Scientist: How does a small helical binder grip a surface made mostly of nonpolar side chains, with an arginine at one end and a tryptophan at the other? The target is a bacterial thioesterase, and the minibinder has 67 residues.

Target sequence: MANETATYRGWKKLPDNRLGHALFSVGMIARVPYFGTVVPNVVRLEPGLCEVTAPKWFGIHNHLGTFHAIAACNLAEVAMGMLSEATVPTSHRWIPKAMNVQYLAKAESGLRAVAKLERIPDFAAVTEGTEMVVPISIYDKHGVEVVHADITTWVTPK

Starting binder: KLELVLEAFEAARKAAEAITEYGERYLKENGLEDNEEFRRYIADIIRMMTRLVTDAAKDYLEELKKQ

Here is the predicted structure of the unmutated complex.
Amino acid sequence: MANETATYRGWKKLPDNRLGHALFSVGMIARVPYFGTVVPNVVRLEPGLCEVTAPKWFGIHNHLGTFHAIAACNLAEVAMGMLSEATVPTSHRWIPKAMNVQYLAKAESGLRAVAKLERIPDFAAVTEGTEMVVPISIYDKHGVEVVHADITTWVTPK
Amino acid sequence: KLELVLEAFEAARKAAEAITEYGERYLKENGLEDNEEFRRYIADIIRMMTRLVTDAAKDYLEELKKQ
Repeated sequence: MANETATYRGWKKLPDNRLGHALFSVGMIARVPYFGTVVPNVVRLEPGLCEVTAPKWFGIHNHLGTFHAIAACNLAEVAMGMLSEATVPTSHRWIPKAMNVQYLAKAESGLRAVAKLERIPDFAAVTEGTEMVVPISIYDKHGVEVVHADITTWVTPK
Repeated sequence: KLELVLEAFEAARKAAEAITEYGERYLKENGLEDNEEFRRYIADIIRMMTRLVTDAAKDYLEELKKQ
């Protein structure tokens, strides 16, 4: 509605199917070409939640054939950024402040990142600034969590 | 119906232009204008992105045939 970002409004206008997801995702890449390196595909987006997939391809894996660790961090950043665009109202701004990452297992397949807040902050009560910690779990094709990241954002009124 | 497919490919074209422009700027700013490996990497990203859209479009058109 009036407090929603243009990004989230754009997501909601598209059909909730593979083609709508691809259209949204390449639109995101057009605005932020750096993230094209992980070939992200946003498949779920709502306040407090984002799911993004990334394929394993020869340009994304290291010389040992596993998904590059830094590329997994980039995928977490995409998931956090899209979650924030669906969650933080336009009355406020957000910026990443810190990232804590744990590499839990070998990433040998394409990946699925799930960013999910346990609780959405009451942004109307945020008058100076607050931290919003976005946990991201990244799973391989077998459902094994291979990376966990916590990205701390700083949210302030505009 | 077919408008969504056209919109998706138009978005893919715009994304390919953005990726190319970003990569060319990076090469120029770092004195790497002749780096063939980087140019090939950029082309491969675009190929993968196009595949994402093409695969999704095929699924969509097959669903339309069932109607």

Colleague: Every structure here is predicted, and each verdict on binding is computed from those structures, not measured. The binder's first helix runs along target L19, L23, V26 and A30 to P33 and Y34. Its second helix reaches from target W57 back to R18.

Scientist: The first trial combines E7D, A8E and D59N in the binder. What happens?

Colleague: Predicted binding is greatly reduced, and the binder cannot be placed reliably. Originally, A8 rests against target L19 and L23, E7 grazes L23, and D59 forms a salt bridge with target R18. Burying a carboxylate between leucines could be costly, as could neutralizing D59, but the effects aren't separated.

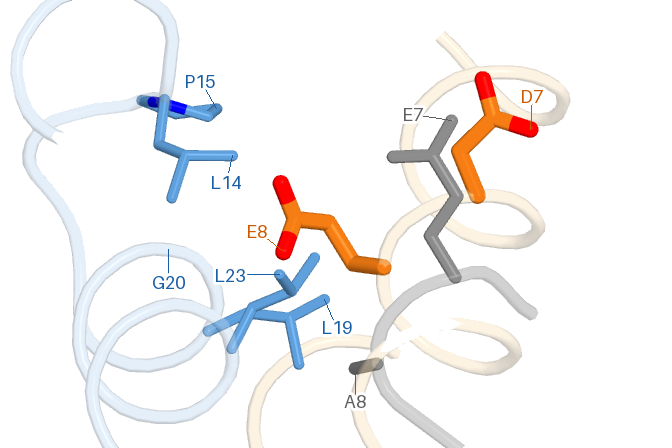
A8E and E7D laid onto the earlier pose near target L19 and L23, with old side chains gray, new ones orange and target residues blue. Each close-up shows one of several predicted models, with close polar atoms joined by dashes; the description keeps to bonds found in a majority of the models.

Scientist: What about A12L with Y22W?

Colleague: This pair is predicted to strengthen binding, and it becomes the current lead. W22 keeps the tyrosine's contacts with target P33 and Y34, and binder I19 now reaches P33 too. L12, like the alanine, only brushes target V26. The broader indole ring may cover the proline better, though neither substitution is tested alone.

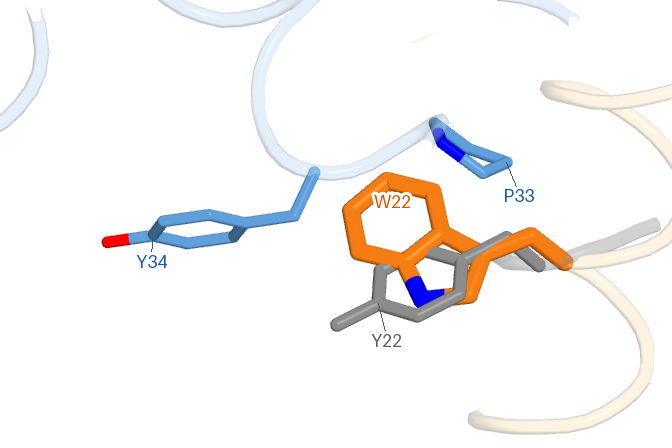
Y22W beside target P33 and Y34.

Scientist: On that background, how do A18I, M48R and D59H fare?

Colleague: They are strongly disfavored by the calculation. Binder I18 still meets target A30, and H59 gains a hydrogen bond to target R18. However, M48 lies against target V39, P55 and W57, and arginine loses P55 while bringing charge into a nonpolar patch. That may be the main cost, alongside lost contacts with target V26 and P33.

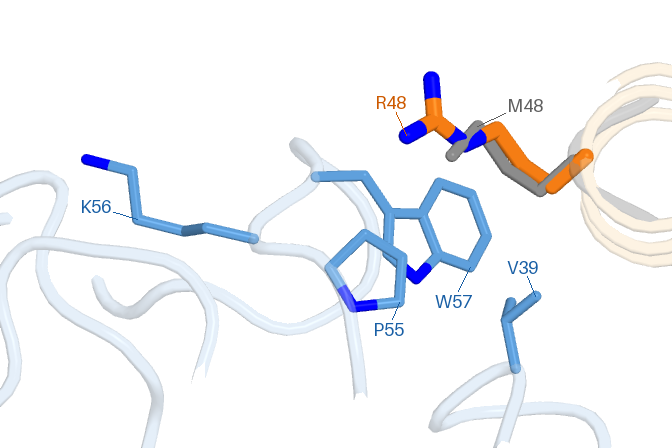
M48R among target V39, P55 and W57.

Scientist: And V5W with A57L?

Colleague: They are expected to hurt considerably. Both original residues skim target L19. W5 makes fuller contact with it, while L57 has no stable partner. Binder A8 loses L19, and I45 loses target W57, so despite some gains elsewhere, the added bulk may disturb how the helices sit.

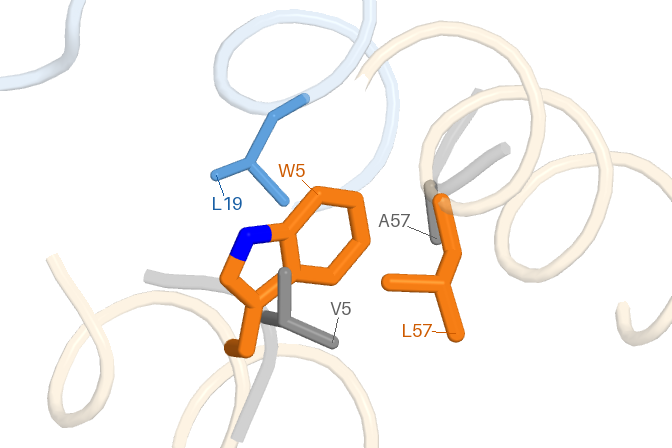
V5W and A57L around target L19.

Scientist: What do A8I and I45F do?

Colleague: They are predicted to weaken binding sharply, leaving no dependable placement. In the current lead, A8 faces target L19 and L23, while I45 fits against target G36, T37 and W57. Both replacements remain hydrophobic, which suggests a problem of size or shape at one or both sites.

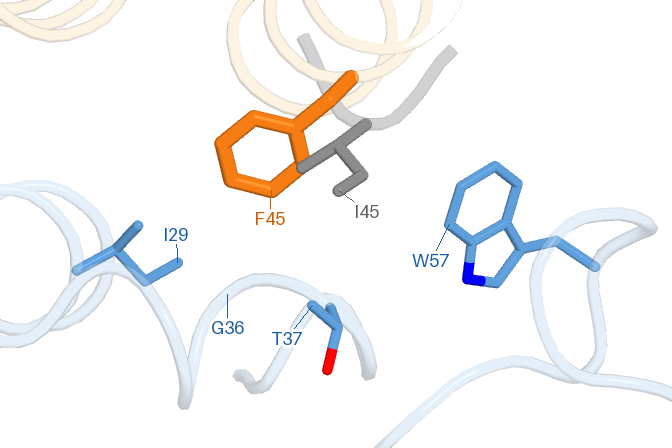
I45F near target I29, G36, T37 and W57.

Scientist: How about L4F, E7K and A57M?

Colleague: Predicted binding falls steeply. F4 retains target P15 but gives up L19, K7 leans onto target L23, and M57 stays marginal. Binder A8 loses both of its leucine partners. A lysine contact is plausibly a poor exchange for that close nonpolar fit.

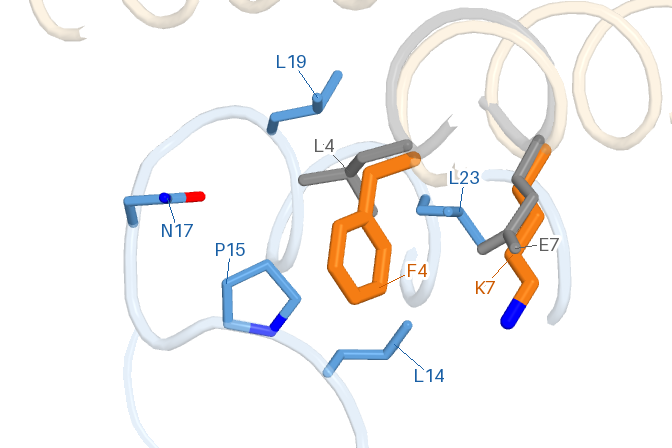
L4F and E7K near target P15, L19 and L23.

Scientist: Suppose the first helix takes A8F, A15I and A18Y?

Colleague: The calculation heavily disfavors that set. F8 holds no consistent target contact, I15 keeps target V26 but loses A30, and Y18 stays on A30. Binder L4 and A11 also lose their leucine contacts. The alanines probably let this helix approach more closely than larger side chains allow.

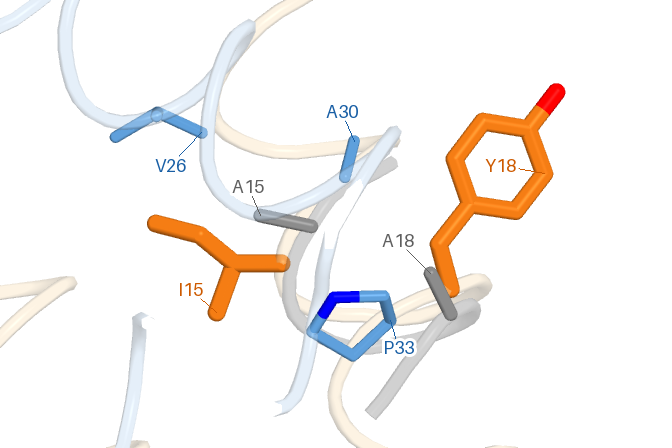
A15I and A18Y facing target V26, A30 and P33.

Scientist: What follows from L4K, L52M and D59V?

Colleague: A large loss in predicted binding. K4 touches target P15 but no longer L19. M52 trades target A22 for S25 while keeping N41, and V59 remains against target R18 without a complementary charge. Losing the leucine at position 4 or the acid at 59 could explain it.

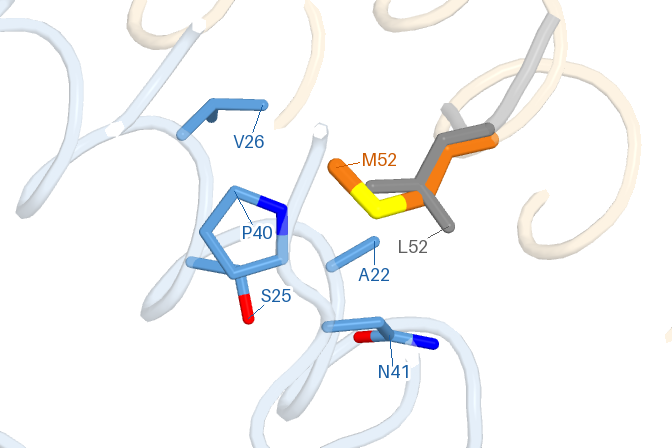
L52M near target A22, S25 and N41.

Scientist: And the trial with V5I and M48I?

Colleague: Predicted binding is essentially unchanged, so neither is kept. I5 remains at the fringe of target L19. I48 holds target V39 and W57 but loses P55, suggesting that this proline contact is dispensable when a suitable hydrophobic side chain covers the rest.

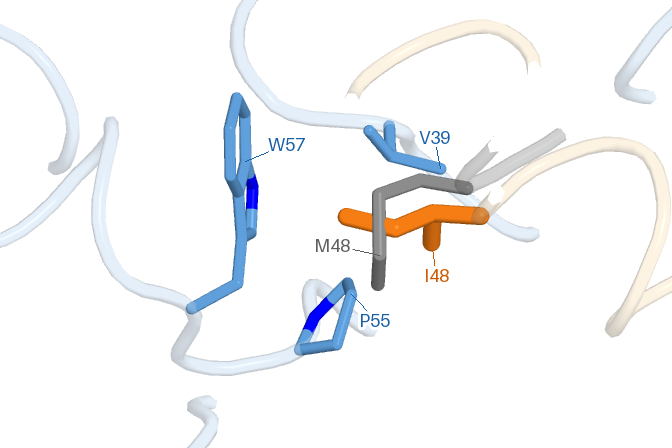
M48I beside target V39, P55 and W57.

Scientist: What about A15M with A56V?

Colleague: They are predicted to weaken binding. M15 adds target I29 to V26 and A30, and V56 keeps target R18 and L19. Yet binder I19 loses I29 and V53 loses V26, so the larger side chains may gain their room at their neighbors' expense.

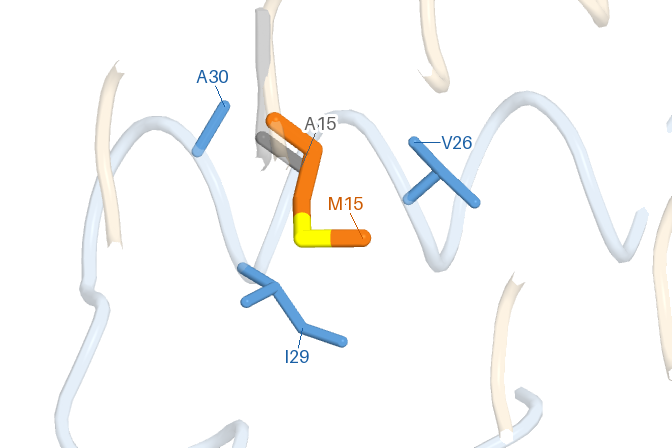
A15M against target V26, I29 and A30.

Scientist: How does I19F with W22I compare?

Colleague: It is expected to hurt badly. F19 keeps target P33 but exchanges I29 for G36, which binder I45 loses. I22 reaches P33 but not target Y34. Both tyrosine and tryptophan reach Y34, so an aromatic ring at position 22 may matter, although F19 could share the blame.

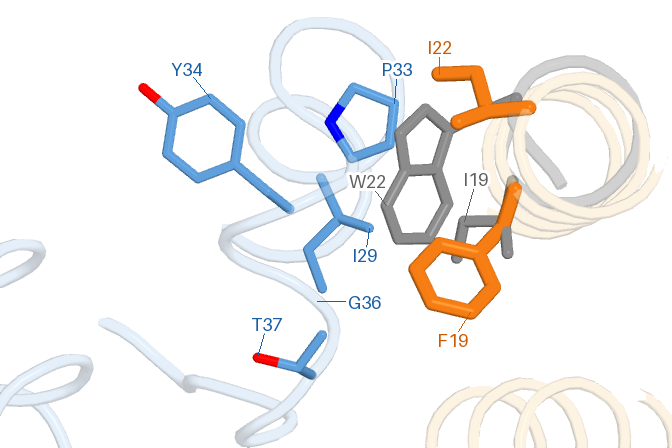
I19F and W22I near target I29, P33, Y34 and G36.

Scientist: What happens with E7D, A11G and L52M?

Colleague: Predicted binding is improved, and all three join the current lead. D7 stays peripheral to target L23, G11 loosens the alanine's contact there, and M52 keeps target N41 without A22. Binder A15 gains target I29 and W22 gains T37, while contacts with target L23, V26 and G36 are lost elsewhere. The contacts don't clearly explain the gain. E7D and L52M also appear in disfavored combinations, so those outcomes probably reflect their companions.

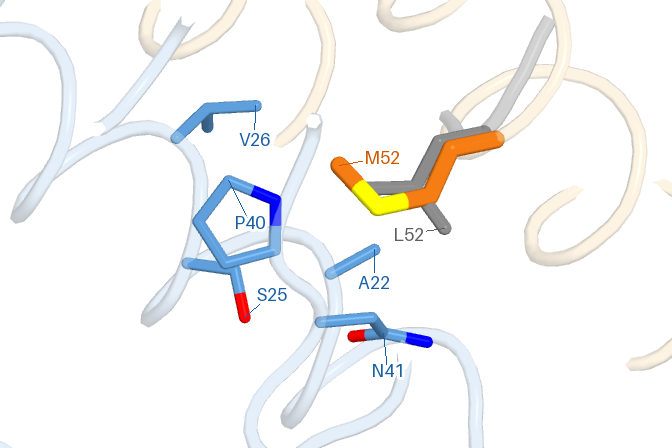
L52M alongside target A22, S25 and N41.

Scientist: From there, what do G11A and M48P do?

Colleague: They greatly reduce predicted binding. A11 regains target L23, and P48 touches target V39 and W57 without P55, while binder Y41 loses W57. The earlier isoleucine variant tolerates losing P55, so I suspect proline's backbone effect: it lacks the amide hydrogen that a helix needs.

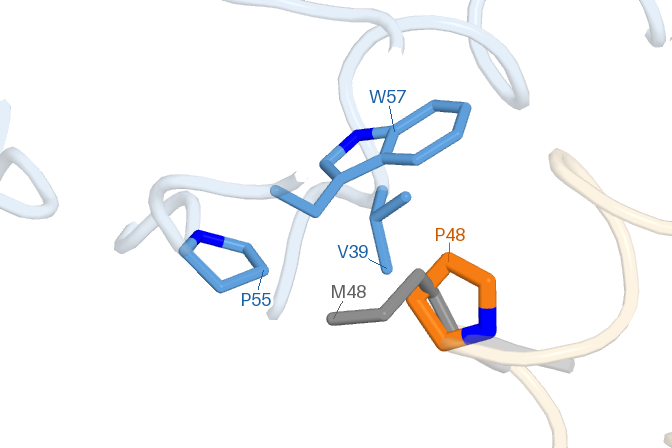
M48P near target V39, P55 and W57.

Scientist: And L6A with D59E?

Colleague: The calculation rates them about level with the current lead, which stays. Position 6 makes no lasting target contact either way. E59 adds a salt bridge to target R18, but an exposed ion pair may barely repay the cost of shedding water.

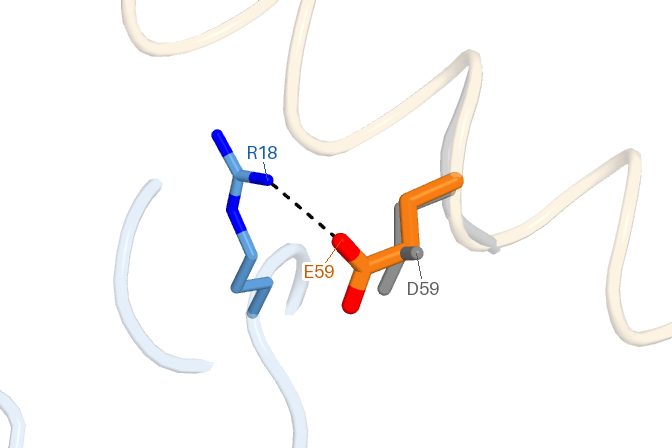
D59E beside target R18.

Scientist: What about Y41M, D55L and A56L on the second helix?

Colleague: Binding is predicted to be far weaker, with no trustworthy arrangement of the complex. Beforehand, Y41 lies against target W57 and G59, A56 nestles against target R18 and L19, and D55 grazes R18. Removing the ring or crowding position 56 could unseat either end of the helix.

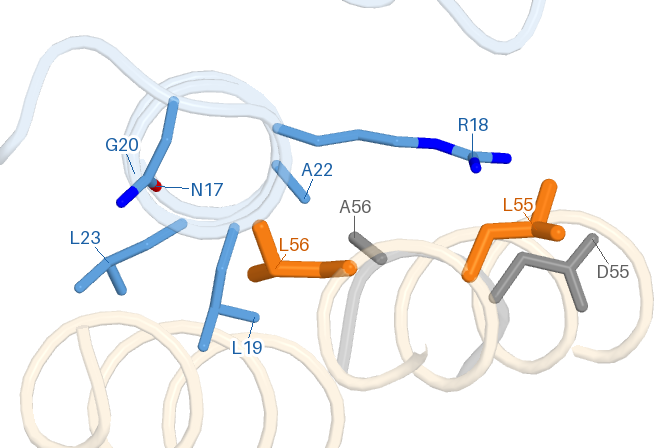
A56L and D55L laid onto the earlier pose near target R18, L19 and A22.

Scientist: How do K14L, D55E and D59E fare?

Colleague: They leave predicted binding about the same and aren't carried forward. L14, like the lysine, hardly reaches target A30. Both glutamates form salt bridges with target R18, again suggesting that extra charge pairing here offers little.

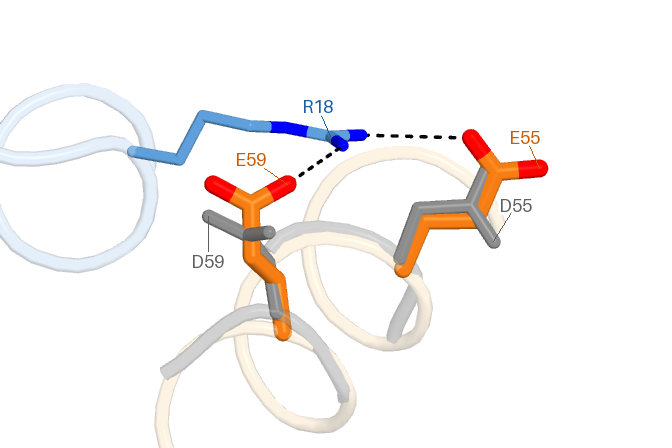
D55E and D59E around target R18.

Scientist: What comes of V5A, A15R and V53L?

Colleague: That combination is strongly disfavored, and the binder shifts. A5 loses target L19, as do binder L4 and A8. R15 leaves target I29 and A30 and hydrogen-bonds to the backbone of L23, while L53 engages target A22, L23 and V26. The long, charged arginine may not fit the alanine's niche, and the new contacts apparently don't compensate.

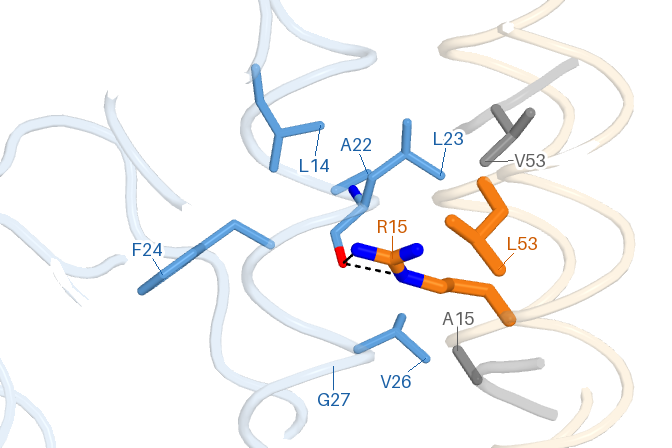
A15R and V53L near target A22, L23 and V26, with the old binder laid onto the new pose.

Scientist: And A15Y, A18Y and D55R?

Colleague: They are expected to hurt severely, and no reliable binding geometry emerges. Two large rings replace methyl groups facing the target's V26, I29 and A30 patch, while R55 puts positive charge near target R18. Crowding and repulsion are both plausible.

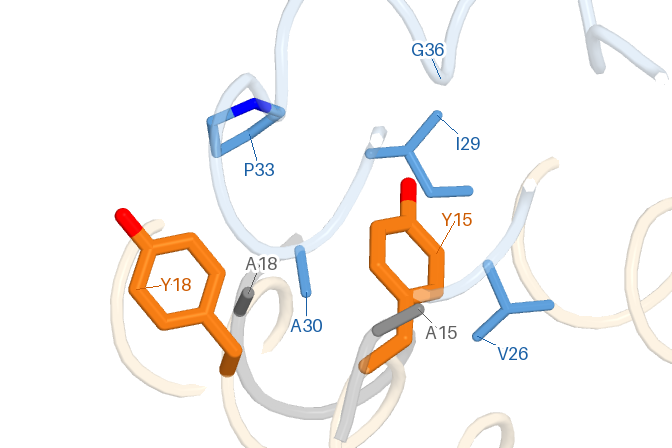
A15Y and A18Y near target V26, I29, A30 and P33.

Scientist: Which design comes out best overall?

Colleague: The one carrying E7D, A11G, A12L, Y22W and L52M. It is predicted to bind better than the start, with a confidently modelled interface.

Final binder: KLELVLDAFEGLRKAAEAITEWGERYLKENGLEDNEEFRRYIADIIRMMTRMVTDAAKDYLEELKKQ

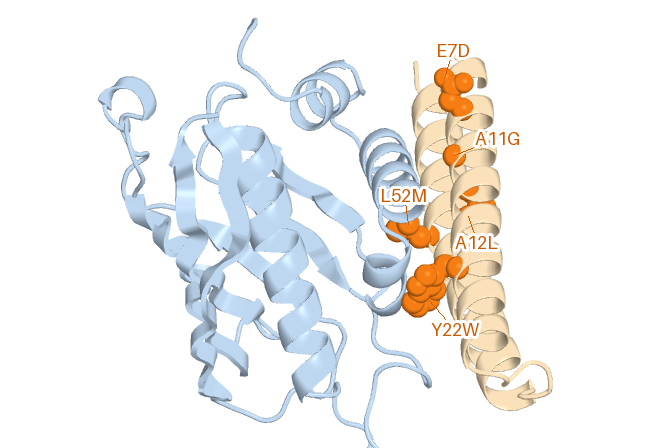
The final complex, with the target pale blue, the binder pale orange and side chains that differ from the start as orange spheres.

Scientist: So what does this target want from a binder?

Colleague: The predictions favor a close, mostly nonpolar fit. On the first helix, that means L4 against target P15 and L19, I19 against I29 and P33, and an aromatic residue at 22 over P33 and Y34. On the second, Y41, I45 and a hydrophobic residue at 48, methionine or isoleucine, surround target W57, while M52 meets target N41.

They also favor small side chains at binder positions 8, 15, 18 and 56. Every trial enlarging one of those is disfavored, though always with other substitutions present. Extra salt bridges to target R18 bring no evident gain. The things to avoid, by these predictions, are bulk where the helices lie closest to the target, charge in the nonpolar patches, and proline within the second helix.